Designing an antibody Fv against a Shewanella TraR/DksA zinc finger protein

A glutamate on a helix, one turn from a tryptophan, is the most distinctive residue of this site on the TraR/DksA C4-type zinc finger protein from Shewanella. The binder is an antibody Fv, numbered sequentially along its heavy and light chains. All structures here are predictions, and every effect on binding is computed from them rather than measured.

Target sequence: MKTDNIVDKLSKIEIDLKTQAQRFLPHNMAHLNLQTHTISQSIQLMTETLGKKHPITLQLIQLDAAWCQLEMGLYGLCSDCEIQINHQVLEQFPLKQRCSSCEEKHLHLAHKRKLSHC

Starting design: VH: QVQLQQSGPGLVKPSQTLSLTCGISGDSITSSLIAWNWLRQSPSRGLEWLGRTYYVGSWRNDYAVSMKSRITINPDTSRNQFSLQLNSVTPEDTAVYYCARMKTLGDGDPVGKIDVWGRGTLVTVSS VL: QSVLTQPPSASGTPGQRVTISCSGSSSNIGTGVVNWYQQVPGKPPKLLIYYHIRRASGVSDRFSGSKSGTSASLAISGLQSEDEADYYCEANDSNTNDAVFGGGTKLTVL

The two are predicted to dock like this:
């Protein structure tokens, strides 16, 4: 998968996720425009309003990790074993962090915050 | 943090070779996911990319299609610097010349962002 | 003359929102990444927006970028006098690997 194509996918996902997150903001926060927030700021706000396990919050965390991996030249490698994730899987699920075997073993994403500080 | 120090003559006669040097501090010229670029800017042409040099186990160069016949960019690892040579200059080559660091998305990848710029060197080509 | 087309000028009053367009082709903006640079007179360009939408470090959240098809746009909300500068878009060309630039847009804050 070309790096240009990955940037297009991640940027579209970011815009879409922030648009979805905007709809969940309580009335007293409706004046905020999440499109102008960093992903890190969006994750923090969504964690406080919807919780860390909410699907929007989880996808923002995965998106942040995917951007970080891309900028480190590591996009598409399993975060645990570093084997190349199947290209066709990444076409359908661009935020995929683990290969199938590591996904089965791993129960939580304890170190995603370190990756987002890229 | 990362800084680029440009040097070279500001006046060059037509048909001569324009030669500039860019020193790097706070980073290594052989850093992975980094390409070292030359650009220029003039009122008539705006901002133009000229070429880059980068290390991926060996030195590689990319030159703008318009400049390929006249341009050379050379790295110097011992001095942590890189140079620009532009042959057979004309008054149309009068511009402010910039060196710049490009952070790439992969080693040898032409995709990236220019995140550090030198201060620029005005080069006038005139008799 | 420039490979990417930008309006040569734009203007607004303080507090307004201004957009600057950048038009390219399928070989550059269409398939490539788009970056934006700000240039204050007498200084070198500075990275403003990269990879279509991401802000560079230290850049105000009043700045945002977008890409659609073969075009990109820079938006500046809450316009301030210090936003008065030249703005350049840039993309890679997939056929040549050249970095190609727009002609620049001079933003005036009235």

That glutamate is target E71. In the starting model it forms salt bridges with heavy K113 and light R54 and lies against light Y50 and Y51, while target W67 meets light Y51 and R54. The target's N-terminal helix supplies most of the remaining surface, including T3, V7, D8, S11 and E14. Each variant is made from the best design so far, the parent, and compared with it.

The first variant changes K to G at heavy position 113, and it underperforms the parent by a wide margin in silico. The lysine, in CDR-H3, pairs with target E71, whereas the glycine variant cannot be placed reliably on the target. The lost charge need not be the cause, since glycine also frees the backbone and may unsettle the loop.

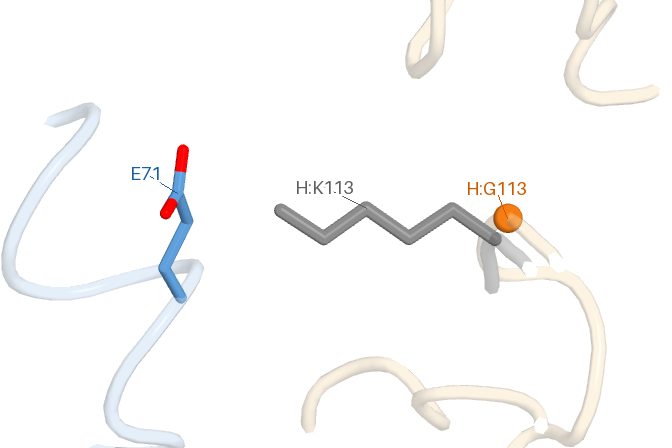
K to G at heavy position 113 beside target E71, with the old side chain in gray, the new residue in orange and the target in blue. In every panel, a dashed line is a polar contact in that particular model; a bond that most other predictions lack is treated as absent in the text.

Next, Y to I at light position 51 comes with S to Y at light position 94, and the pair badly underperforms in silico. Light Y51, in CDR-L2, rests against target W67 and E71, while light S94, in CDR-L3, has no consistent contact. The variant yields no dependable complex. Losing a flat ring beside the tryptophan is a plausible cause, though the new tyrosine could also interfere.

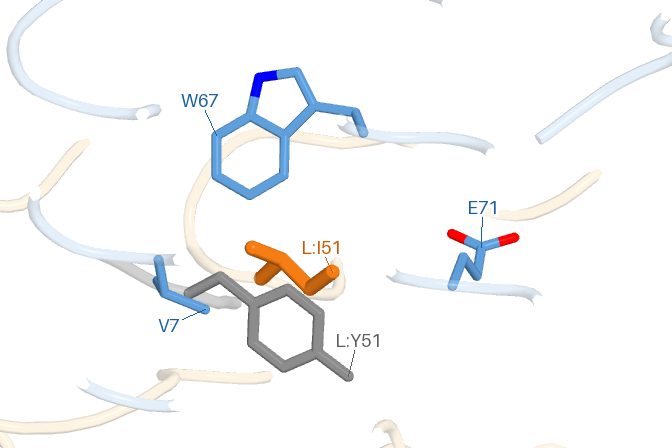
Y to I at light position 51, with target V7, W67 and E71.

Changing I to Y at light position 53 and R to T at light position 55 also underperforms severely in silico. In the parent's CDR-L2, the isoleucine lies against target S11 and E14, and the arginine hydrogen-bonds to the backbone of target T36. The variant's docking is too uncertain to read. Tyrosine may be too bulky, or threonine too short to reach.

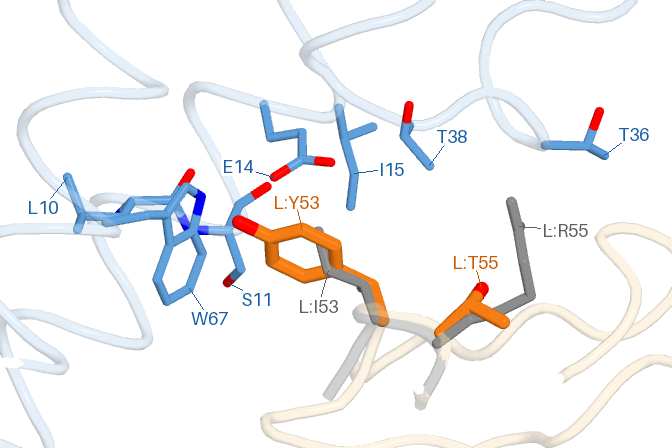
I to Y at light position 53 and R to T at light position 55, overlaid on the parent's pose near target S11, E14, T36 and W67.

A variant with D to Y at heavy position 109 and I to F at light position 53 underperforms in silico. Heavy D109, in CDR-H3, touches and hydrogen-bonds to target T3, whereas the tyrosine only grazes target D4. Light F53 still meets target S11 and E14, but light Y51 comes away from target W67. The larger ring may be displacing CDR-L2, although neither edit is tested alone.

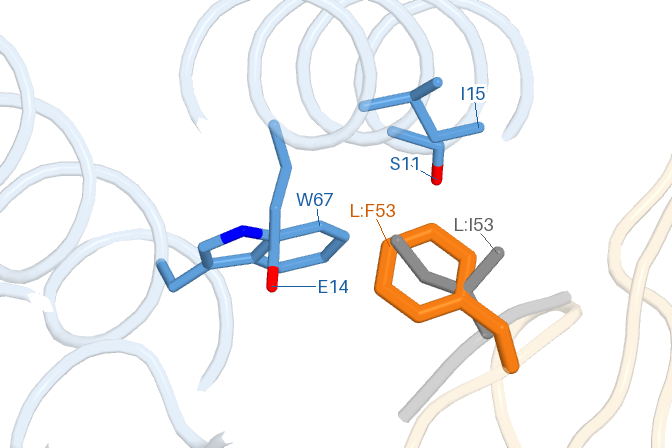
I to F at light position 53, with target S11, E14, I15 and W67.

With D to E at heavy position 109 and G to R at light position 32, the design outperforms its parent in silico. The glycine, in CDR-L1, only skims target D4 and D8, while the arginine lies along D4 and forms a salt bridge with it. Backbone hydrogen bonds also appear between light V33 and target D4 and between light Y51 and target S11. Heavy E109 loses the aspartate's hold on target T3, so the new charge pair is the likelier source of the gain. Both edits are carried forward.

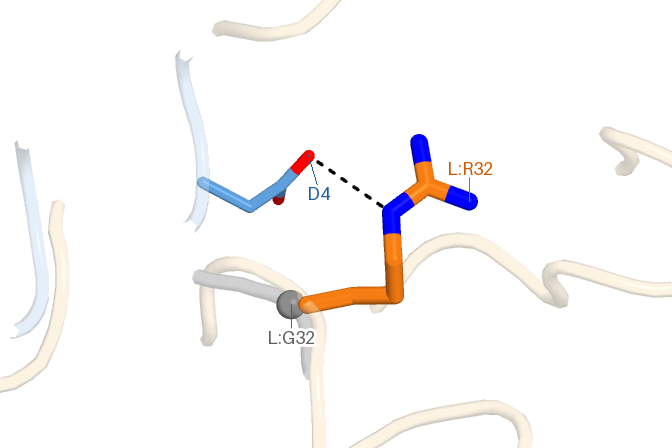
G to R at light position 32, with target D4.

Combining L to Y at heavy position 105 with T to V at light position 31 underperforms heavily in silico. Heavy L105, in CDR-H3, sits among target T3, L70 and E71, spanning the two main helices, while light T31 merely brushes target D4. No trustworthy arrangement emerges for the variant. Crowding by a long, rigid tyrosine in the leucine's place seems the more probable explanation.

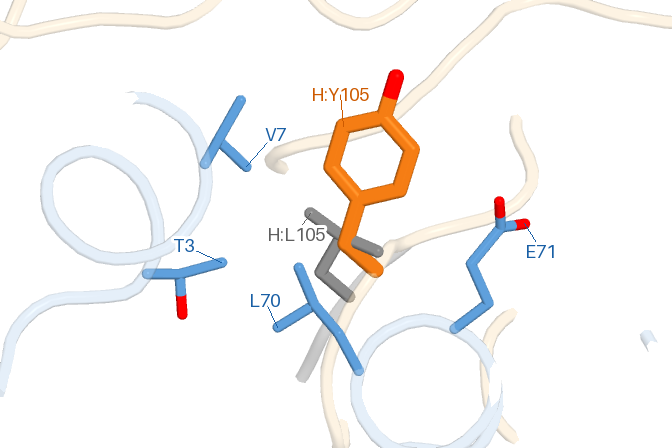
L to Y at heavy position 105, overlaid on the parent's pose with target T3, V7, L70 and E71.

Within CDR-H3, G to K at heavy position 106 and K to H at heavy position 113 together outperform the parent in silico. The new lysine makes only glancing contact with target T3, and the histidine gives up the salt bridge to target E71 without finding another partner. Heavy E109 gains a hydrogen bond to target T3, while light Y51 slips off target E71. These contacts do not readily explain the gain. They do suggest that the salt bridge from heavy 113 is dispensable, and histidine may support the loop in a way glycine cannot. Both edits stay.

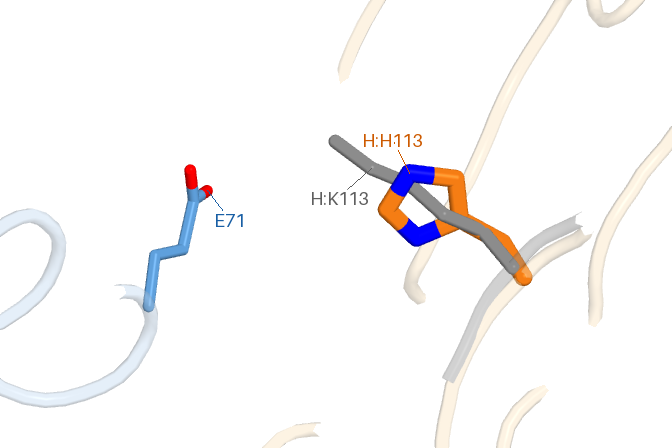
K to H at heavy position 113, with target E71.

In the same loop, K to T at heavy position 106 with V to I at heavy position 111 underperforms sharply in silico. Threonine grazes target T3 much as lysine does. The valine, however, fits against target T3 and D4, and isoleucine keeps only D4. Heavy E109 also loses its hydrogen bond to target T3, heavy L105 leaves target E71, and light R32 lies less closely on target D4. Such scattered losses suggest a shifted loop, perhaps because the extra methyl group has no room.

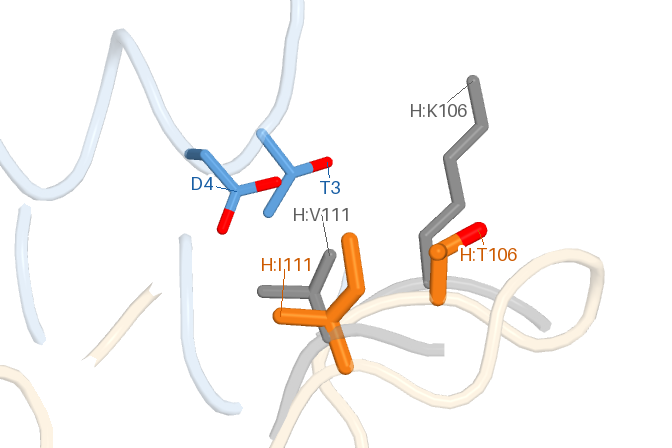
V to I at heavy position 111 and K to T at heavy position 106, with target T3 and D4.

The single edit Y to V at light position 50 performs about level with the parent in silico. This framework tyrosine hydrogen-bonds to target E71 in the parent. Valine falls short of the target, and the salt bridge from light R54 to E71 disappears too. The contacts do not show why these losses cost so little, but the tyrosine appears to contribute only modestly. The parent is retained.

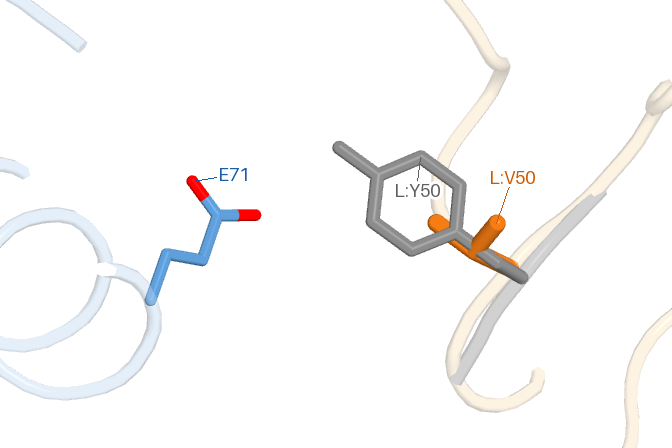
Y to V at light position 50, with target E71.

Putting L to R at heavy position 33 together with R to G at light position 32 gives a variant that greatly underperforms in silico. Heavy L33, in CDR-H1, touches target M72. The arginine keeps that contact, reaches target G73 and hydrogen-bonds to the backbone of target E71 and M72. The glycine, meanwhile, surrenders the salt bridge to target D4, and light V33 loses its backbone hydrogen bond there. Heavy L105 also parts from target E71, and heavy V111 from target T3. The damage around D4 probably outweighs the new contacts, though the heavy edit could itself be shifting the fit.

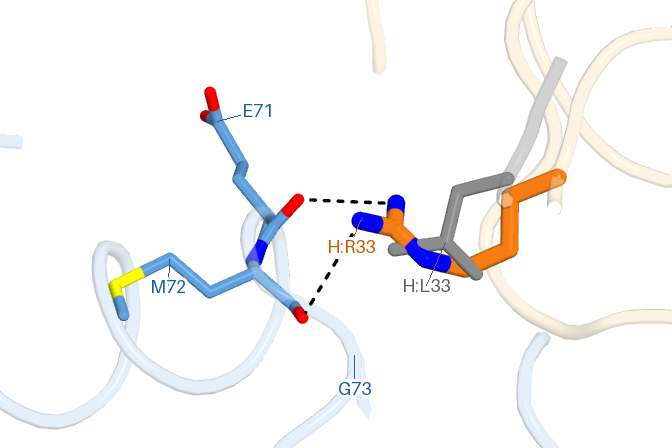
L to R at heavy position 33, with target E71, M72 and G73.

The pairing of V to Q at heavy position 111 and I to A at light position 53 underperforms by a long way in silico. In the parent, the valine covers target T3 and D4, and the isoleucine covers target S11, E14 and I15. The variant has no convincing placement. Each edit removes a branched, nonpolar side chain from the N-terminal helix's surface, so either could be responsible.

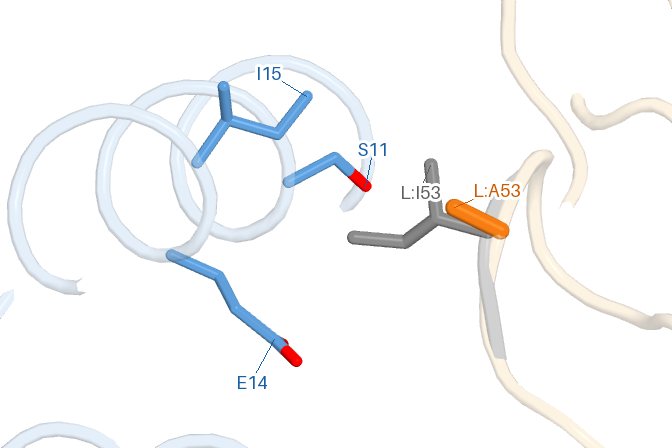
I to A at light position 53, overlaid on the parent's pose with target S11, E14 and I15.

On its own, Y to R at light position 50 outperforms the parent in silico. Where tyrosine offers target E71 a hydrogen bond, arginine lies against it and forms a salt bridge. Light Y51 returns to E71 while leaving target V7, and heavy L33 picks up target G73. Here the credit belongs to one edit. Since tyrosine and valine fare alike, the advantage probably comes from a positive charge with enough reach to meet the glutamate. This variant becomes the parent.

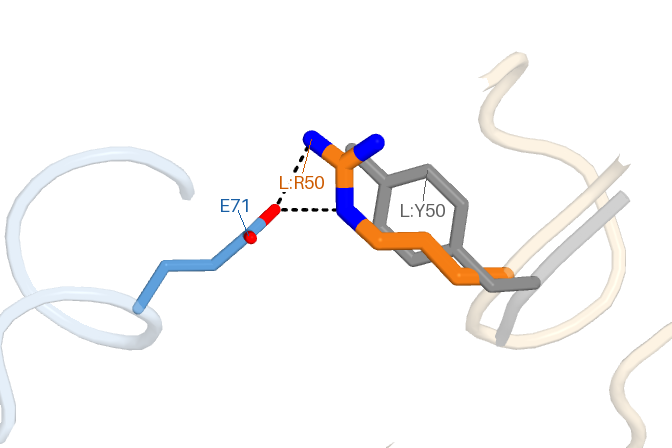
Y to R at light position 50, with target E71.

Exchanging I to L at light position 53 leaves performance essentially unchanged in silico. Leucine preserves the contacts with target S11 and E14 and extends to I15. The position seems to accept either shape of medium-sized aliphatic side chain, and the parent keeps its isoleucine.

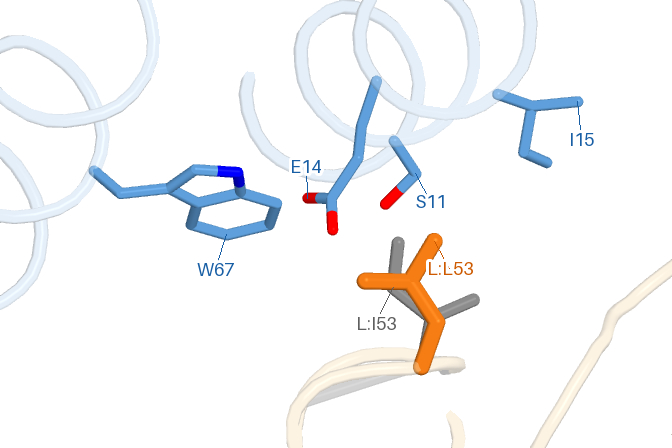
I to L at light position 53, with target S11, E14, I15 and W67.

A variant carrying R to L at light position 32 and Y to W at light position 51 underperforms severely in silico. Leucine still touches target D4 but cannot form the arginine's salt bridge. Tryptophan keeps the tyrosine's contacts with target W67 and E71 and spreads onto L70, while heavy L105 loses target L70 and E71 and heavy V111 loses target T3. The larger ring may be pushing CDR-H3 aside, compounding the loss of charge.

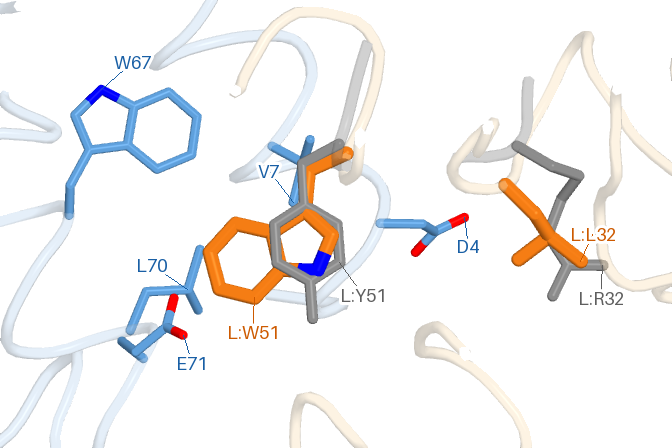
Y to W at light position 51 and R to L at light position 32, with target D4, V7, W67, L70 and E71.

With R to E at light position 50 and Y to R at light position 51, the design underperforms by a large margin in silico. The glutamate abandons the salt bridge to target E71, which would be expected to repel it. Light R51 forms its own bridge to E71 and touches target V7 and W67, but heavy L33 leaves target G73 and light V33 no longer rests on target D4. Moving the positive charge along by one residue apparently cannot make up for an added acid and a missing ring.

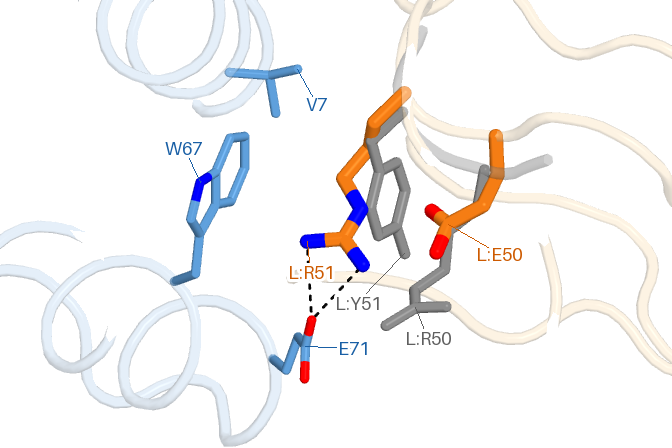
Y to R at light position 51 and R to E at light position 50, with target V7, W67 and E71.

The best design overall carries G to K at position 106, D to E at position 109 and K to H at position 113 in the heavy chain, with G to R at position 32 and Y to R at position 50 in the light chain. It far outperforms the starting design in silico, and its interface is predicted with confidence.

Final design: VH: QVQLQQSGPGLVKPSQTLSLTCGISGDSITSSLIAWNWLRQSPSRGLEWLGRTYYVGSWRNDYAVSMKSRITINPDTSRNQFSLQLNSVTPEDTAVYYCARMKTLKDGEPVGHIDVWGRGTLVTVSS VL: QSVLTQPPSASGTPGQRVTISCSGSSSNIGTRVVNWYQQVPGKPPKLLIRYHIRRASGVSDRFSGSKSGTSASLAISGLQSEDEADYYCEANDSNTNDAVFGGGTKLTVL

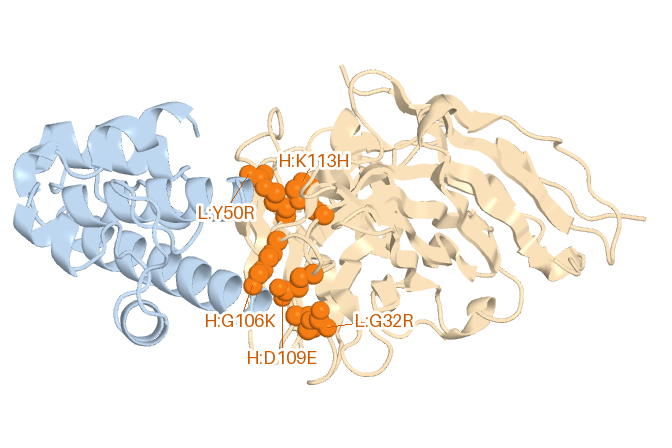
The whole final complex, with the target in pale blue, the binder in pale orange and the side chains that differ from the start as orange spheres.

The predictions favor a binder that meets this target's acidic residues with long, positive side chains: arginine at light 50 and 54 for target E71, arginine at light 32 for target D4, and lysine at light 67 for target D8. Of these, only light 50 is tested in isolation. Placement seems to matter, since heavy 113 can give up its salt bridge in a design that improves.

Between the charges, the models favor closely fitted side chains: tyrosine at light 51 against target W67, isoleucine or leucine at light 53 against target S11 and E14, leucine at heavy 105 between target T3 and L70, and valine at heavy 111 over target T3 and D4. Light V33 and H52 cover target V7, and hydrogen bonds link light H52 to target D8, light R55 to the backbone of target T36, and heavy E109 to target T3.

The predictions argue against glycine at heavy 113. With the caution that the evidence comes from paired edits, they also argue against an acid at light 50, removing the charge at light 32, replacing the tyrosine at light 51, an aromatic or very small residue at light 53, and added bulk at heavy 105 or 111.